# Side-chain choices for a minibinder against an archaeal nucleotidyltransferase domain protein

The target is a nucleotidyltransferase domain-containing protein from Archaea. The site combines a helix rich in arginine and tyrosine with a neighbouring strand and nearby loops, one of them acidic.

Target sequence: MQIIRDTVINEARKEGVKVKDIILFGSRARGDYKEDSDWDLLIVVGSSPDRESVRRLQYRIYRALSRNRIYCDIIVVSEEYYVKYKNIVGTIAYYAHQEGKRVE

Starting minibinder, 90 residues: SAEEIIERADRALRKLRRQMRKLDALLDSGMDLEEKIEALKKVIKEADKMAKKLRKEVDENPAISQRQENQLDSLQYQLEVVKDQLKELQ

Predicted starting complex, target first:
């Protein structure tokens, strides 16, 4: 958990992106995972970076985590999106809010 | 269909990560550099073929959802990292 937090914050800083929250979700967060199950990381950001900045951040975080043998999906949303959709069934924000664990 | 594209992208992502975990285990058991390079080439070839196919299907479907685009984006950036790992070894 601390490796994930440190990696996300460090890479976001290099891209000029402010991290508001980091939420681990998916089958591994629920505890019902198999050996080949995956983690999903939702990164809530306070800026509204363009698509290219989001893609570079996703690449950099995945690369850094994979060097530590951590393989997970990196999903970036704005704080505005997260607050608006966290209670709307069917959204990524909803599932992260319902079953996710904050990475402190 | 839209659900079919998402499902195929998700399966490709899970396979890619499973292959990388398997490679990690083989390296721990003594895989040499040449074997690592060949294993990475095989993983990249399979994933790249699927990513290109899905990209074409998404581009040909004007009604794609944000979920389809997100899943394809995930496959693409993860594959790019693996390709860069191969370049670093060569």

The structures here are predictions, and every binding outcome is inferred from them, with nothing measured. Each design is made from the best one so far, the incumbent, and compared with it. Replacements are always in the binder.

At the start, binder helix 3 lies along the target helix that carries R55, Y59 and Y62. Binder helix 1 reaches the target loops around D36, D38, R69 and Y71.

## Helix 3 against the target helix

One would expect the design with Y77->H and V81->F to bind the target far more weakly than the incumbent. Binder Y77 rests against target Q58, Y59, Y62 and I74 and hydrogen bonds to the I74 backbone, while binder V81, a turn along, sits against target Y59, Y62 and R63. The variant cannot be placed reliably, so its contacts are unknown. Histidine may be too polar or phenylalanine too bulky, but this design cannot separate the two.

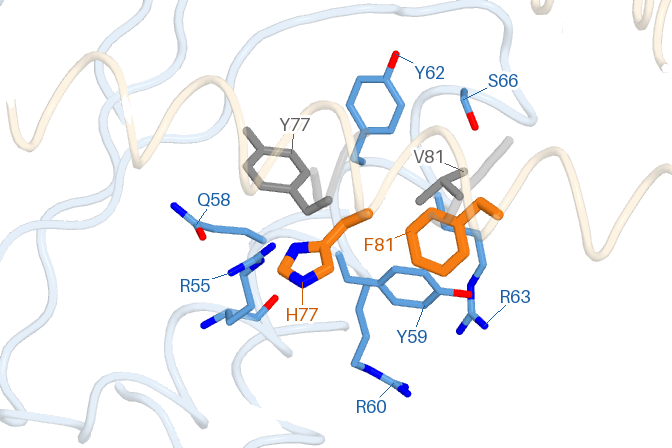
Y77->H and V81->F overlaid on the earlier pose near target Q58, Y59, Y62 and R63, with old side chains gray, new ones orange and target residues blue. Dashes in these pictures mark polar contacts in a single prediction; the text follows the consensus of the predictions, so the two can differ.

The V81->E design is predicted to lower affinity. Of the valine's target neighbours, Y59, Y62 and R63, glutamate keeps only Y59. The binder shifts, bringing its D24 to target Y62 and R63 but breaking the salt bridges from binder D28 to target R69 and from binder E69 to target R51. Binder Y77 also leaves target Q58. Despite the nearby arginine, this spot seems to suit a compact nonpolar group better than a carboxylate.

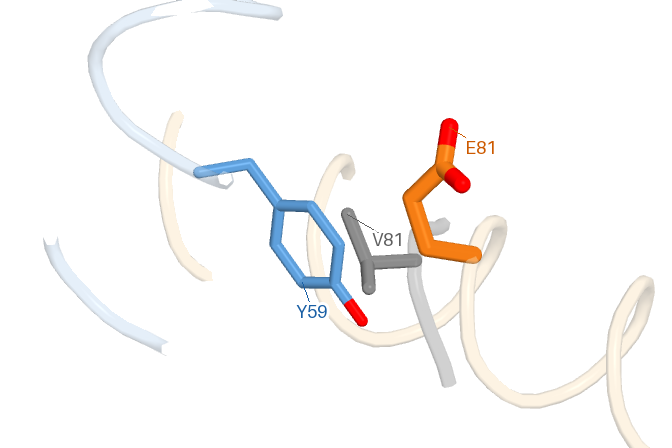
V81->E beside target Y59, with the old binder overlaid on the new pose.

The binder is next altered by Q76->I and V81->Y, and its modelled grip loosens greatly. Binder Q76 hydrogen bonds to target R55, which an isoleucine side chain cannot do, and tyrosine puts a large ring where valine fitted. No dependable pose emerges. Both designs with an aromatic residue at 81 fare badly, which suggests crowding, though each carries a second replacement that could be responsible.

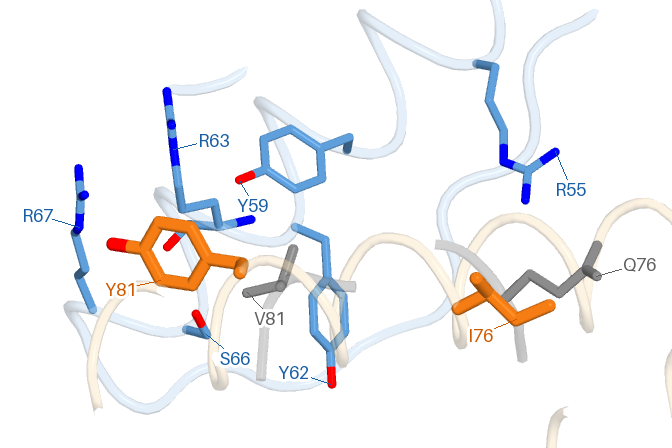
Q76->I and V81->Y overlaid on the earlier pose, near target R55, Y59, Y62 and R63.

With Y77->Q, the predicted affinity falls sharply. The ring that lay against target Q58, Y59, Y62 and I74 is gone, and the model no longer settles on a placement. Glutamine can form hydrogen bonds, but a flexible polar amide is probably a poor cover for the target's tyrosines.

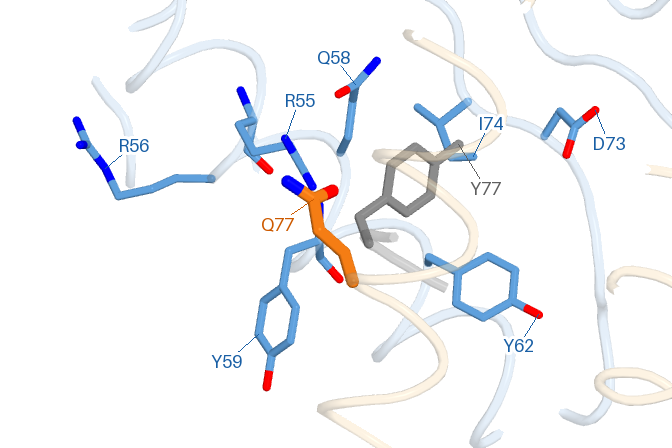
Y77->Q overlaid on the earlier pose, among target Q58, Y59, Y62 and I74.

For D84->M, the computed verdict is a severely impaired binder. The aspartate hydrogen bonds to target Y59, whereas methionine finds no lasting partner and the binder takes a different pose. That hydrogen bond may help hold this version of helix 3 in register.

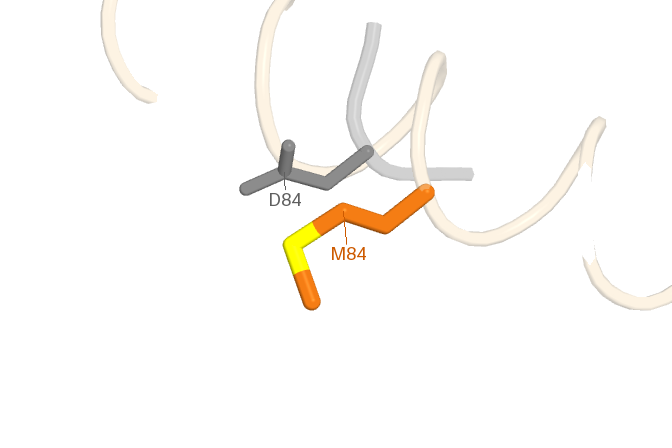
D84->M with the old binder overlaid on the new pose and no target residue near enough to draw.

One would expect D73->T to leave the binder holding on far more weakly. Binder D73 forms salt bridges with target R51 and R55, and with threonine there is no trustworthy pose. A neutral side chain cannot balance those arginines, so lost charge pairing is a plausible cause. The starting design remains the incumbent.

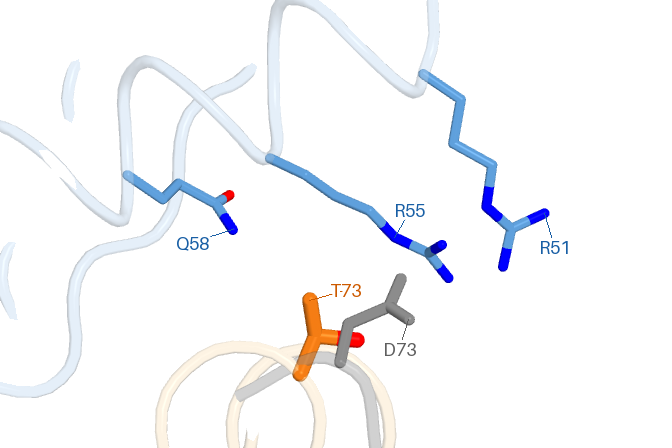
Binder D73->T with target R51, R55 and Q58.

The Y77->V design is predicted to enhance affinity, and it becomes the incumbent. Valine gives up the tyrosine's contact with target I74, backbone hydrogen bond included, but keeps target Q58, Y59 and Y62 and adds R55. Binder E88 also gains a salt bridge to target R63. Set beside glutamine, this suggests that position 77 needs nonpolar contact with the target helix, and that a small side chain supplies it more comfortably than a ring.

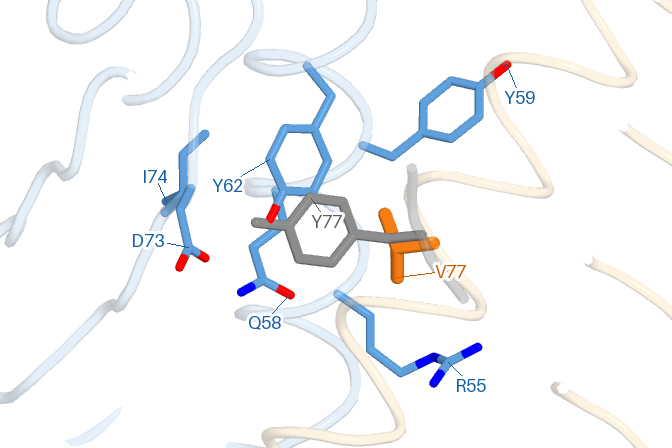
Y77->V among target R55, Q58, Y59, Y62 and I74.

## Helix 1 beside the target's tyrosines

Altering the new incumbent by D24->H tightens its predicted grip, and the histidine is carried forward. The aspartate lay against target R69 and Y71, with a backbone hydrogen bond to R69 and a hydrogen bond to Y71. Histidine stays against Y71 and hydrogen bonds to target Y62. A polar ring may suit this spot because it can both lie on one tyrosine and bond to another. Nearby, binder R14 meets target D36, and binder D28 comes against target Y71 as binder R21 leaves it.

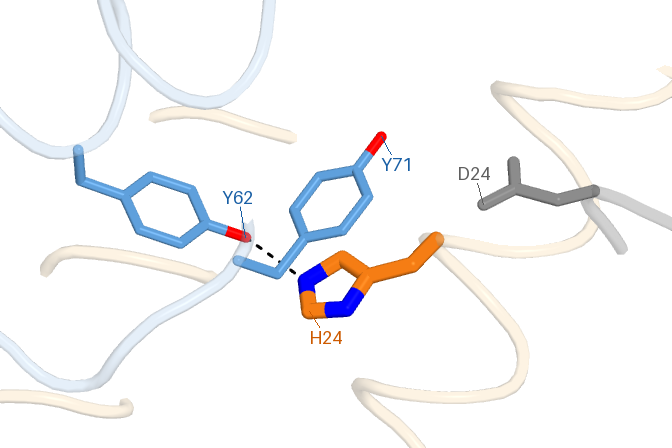
D24->H with target Y62 and Y71, the old binder overlaid on the new pose.

## The first half of helix 3

With Q76->E, the predicted affinity stays about where it was. In the incumbent, binder Q76 no longer has a persistent target contact, and glutamate only grazes target R55. Opposite charges probably gain little from so loose an encounter, and glutamine stays.

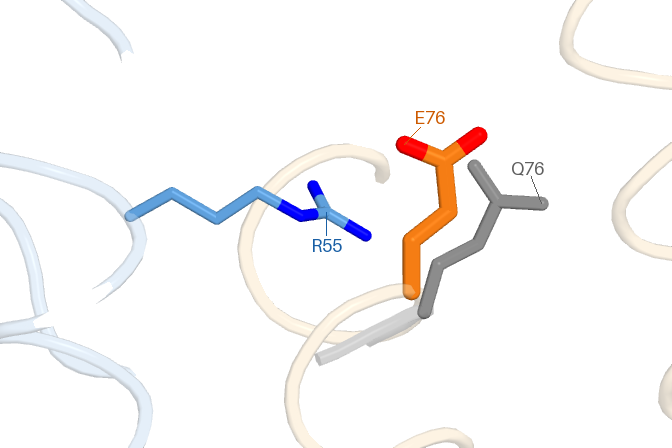
Q76->E near target R55.

For R67->K together with N70->M, the computed verdict is an improved binder, and both enter the incumbent. Neither old residue engaged the target consistently. Now binder K67 lies against target I92 and Y95, binder M70 lies against target Y81 and I92, and binder Q66 gains a hydrogen bond to target Y81. Methionine and the hydrocarbon stem of lysine both suit such a nonpolar patch, so the gain plausibly comes from extending the interface. Neither replacement is tested alone, so the credit belongs to the pair.

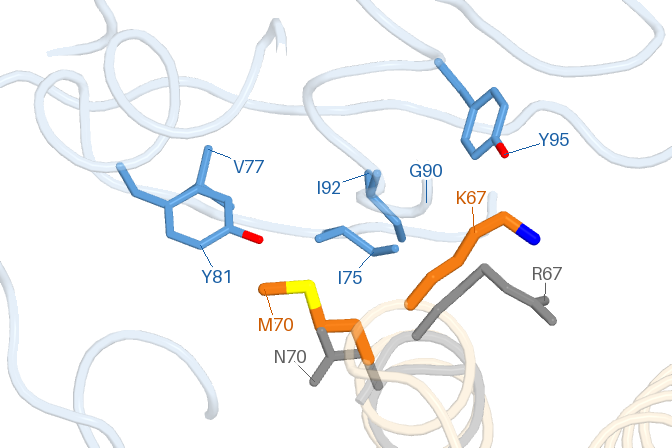
R67->K and N70->M with target I75, Y81, I92 and Y95.

One would expect the L75->Y design to bind about as tightly as the incumbent. Leucine and tyrosine each just brush target D73, so the larger ring appears to find nothing more to hold. Binder M70 picks up target I75 without evident benefit, and leucine stays.

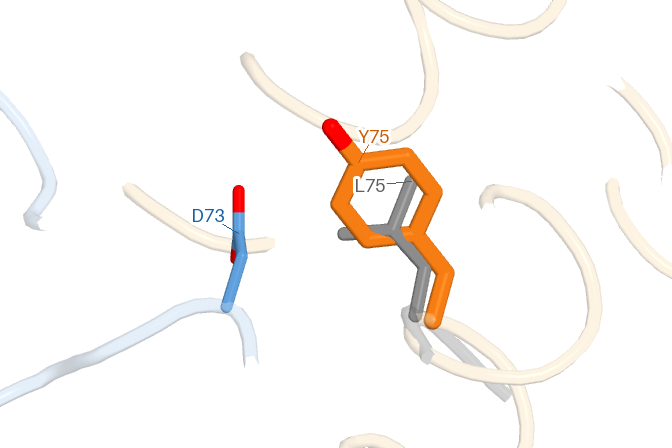
L75->Y near target D73.

The Q76->M design is predicted to preserve affinity and is not adopted. Like glutamine, methionine makes no sustained contact with the target. Elsewhere, binder H24 settles against target Y62 and binder M70 against target I75. With amide, acid and nonpolar side chains faring alike, position 76 now looks peripheral.

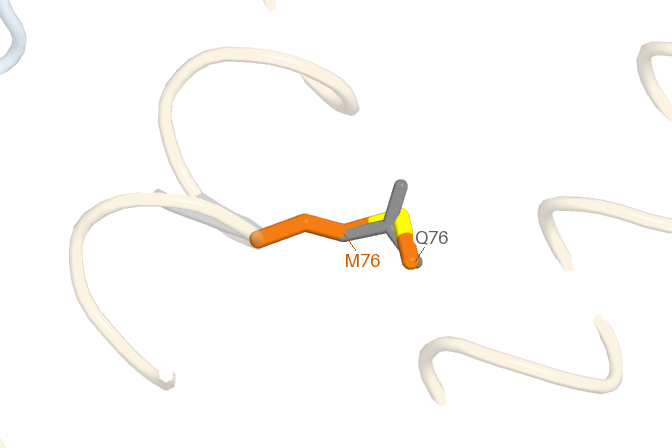
Q76->M, with no target residue near enough to draw.

## Helix 1 and the acidic loop

The binder is altered by R21->K, and its modelled grip is much as it was. The arginine rests on target D36, while lysine hydrogen bonds to that residue's backbone and forms a salt bridge with target D38. Binder M70 again reaches target I75. The new polar contacts look attractive, but on a loop they may barely repay the cost of displacing water. Arginine stays.

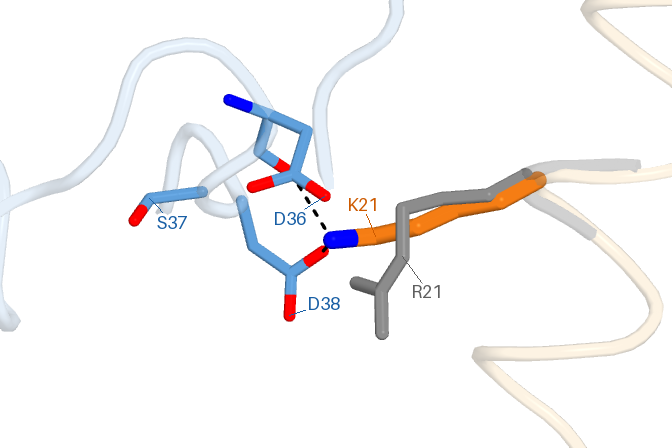
R21->K beside target D36, S37 and D38.

With R21->G, the expected affinity is essentially unchanged. Glycine loses the contact with target D36, and binder R18 moves against that residue. Since removing the side chain matters as little as adding a salt bridge, position 21 seems to contribute little, or its neighbour can cover for it. Glycine is not kept.

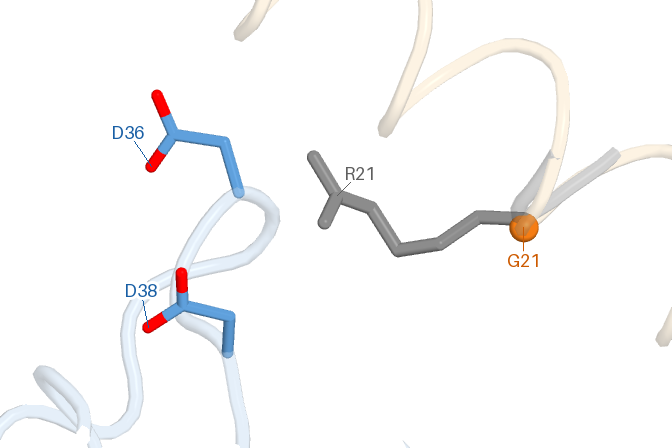
R21->G near target D36 and D38.

For R17->L, the predicted verdict is an equivalent binder, so the incumbent stands. Binder R17 forms a salt bridge with target D73, whereas leucine only skims target D38 and D73. The bridge from binder E80 to target R55 also disappears. Neither charge pair appears essential in this background.

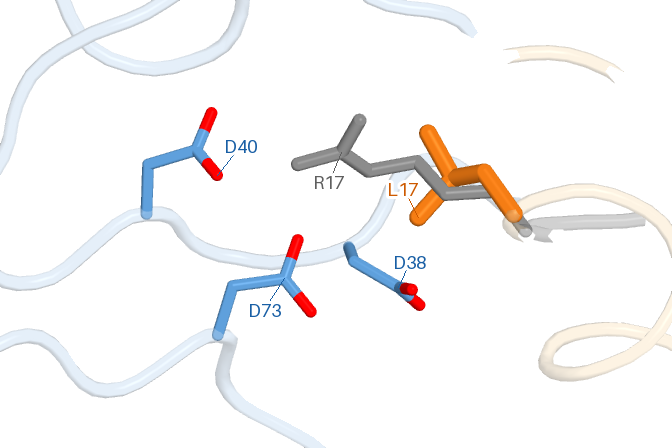
R17->L with target D38, D40 and D73.

## The middle and far end of helix 3

One would expect V77->K to bind more weakly than the incumbent, which keeps its valine. Both side chains lie against target R55, Q58 and Y59. Binder M70 gains target I75 and binder E80 loses its bridge to target R55, but both changes also occur in designs that hold level, so the contacts alone do not explain the drop. A positive charge beside target R55, in a spot that seems to prefer nonpolar packing, is a reasonable suspect.

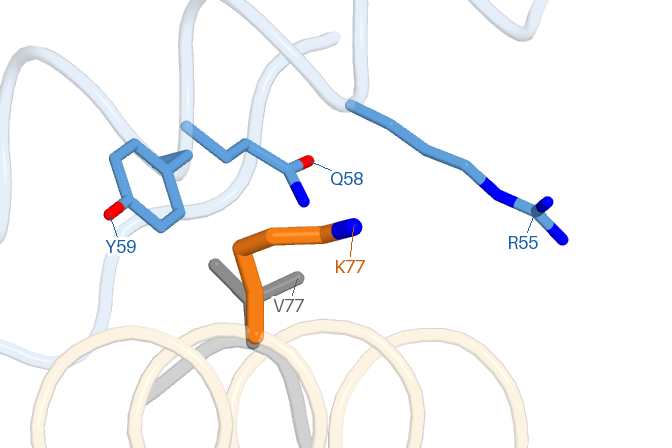
Binder V77->K against target R55, Q58 and Y59.

Made on the present incumbent, D84->M is predicted to preserve affinity, and it is not carried forward. The hydrogen bond to target Y59 gives way to a glancing contact, and binder E80 and E88 lose their bridges to target R55 and R63, respectively. The same replacement was very damaging in the starting design. Presumably the replacements adopted since then hold the binder well enough to absorb the loss.

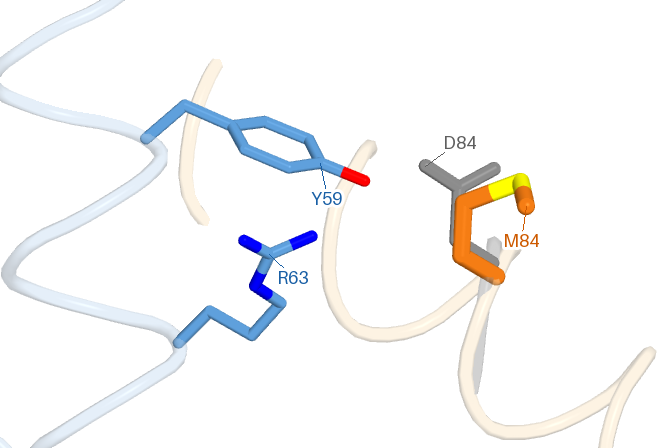
D84->M near target Y59 and R63.

Altering the binder by Q78->E keeps its computed grip about the same, and glutamine stays. Binder Q78 lies on target Y62 and hydrogen bonds to target D73. Glutamate touches both but sets its negative charge close to that aspartate. Binder E80 also loses target R55 and Y59, while binder M70 gains target I75. A penalty would seem natural here, and the contacts do not explain its absence.

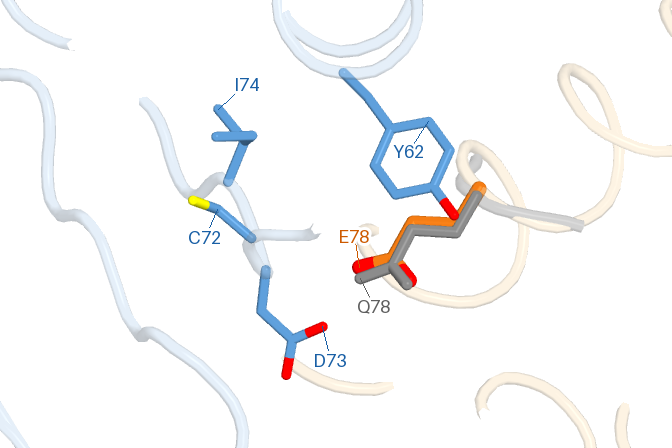
Q78->E with target Y62, C72, D73 and I74.

## The interface as a whole

The best design overall carries Y77->V, D24->H, R67->K and N70->M, and it is predicted to bind far better than the start.

Final sequence: SAEEIIERADRALRKLRRQMRKLHALLDSGMDLEEKIEALKKVIKEADKMAKKLRKEVDENPAISQKQEMQLDSLQVQLEVVKDQLKELQ

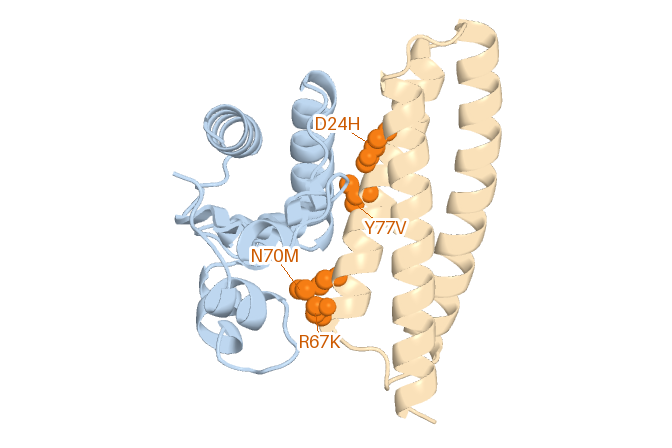
The whole final complex, with the target pale blue, the binder pale orange and the side chains that differ from the start as orange spheres.

The predictions favor compact nonpolar side chains at binder positions 77 and 81, with valine at both, against the target helix around Y59. They also favor histidine at binder 24, by target Y62 and Y71, and the binder pair K67 and M70 on the patch of target Y81, I92 and Y95.

Around that core, acidic binder residues complement the target's arginines, as binder E69 does at target R51 and binder D28 at target R69. Binder D73 and D84 are sensible to keep, since replacing either is predicted to cost the starting design dearly, although the final design tolerates methionine at 84. Binder positions 17, 21, 75, 76 and 78 accept the single replacements tried, with no predicted gain.

The predictions argue against glutamine or lysine at binder 77 and glutamate at binder 81. Aromatic rings at 81 and histidine at 77 are also suspect, though they appear only in paired replacements.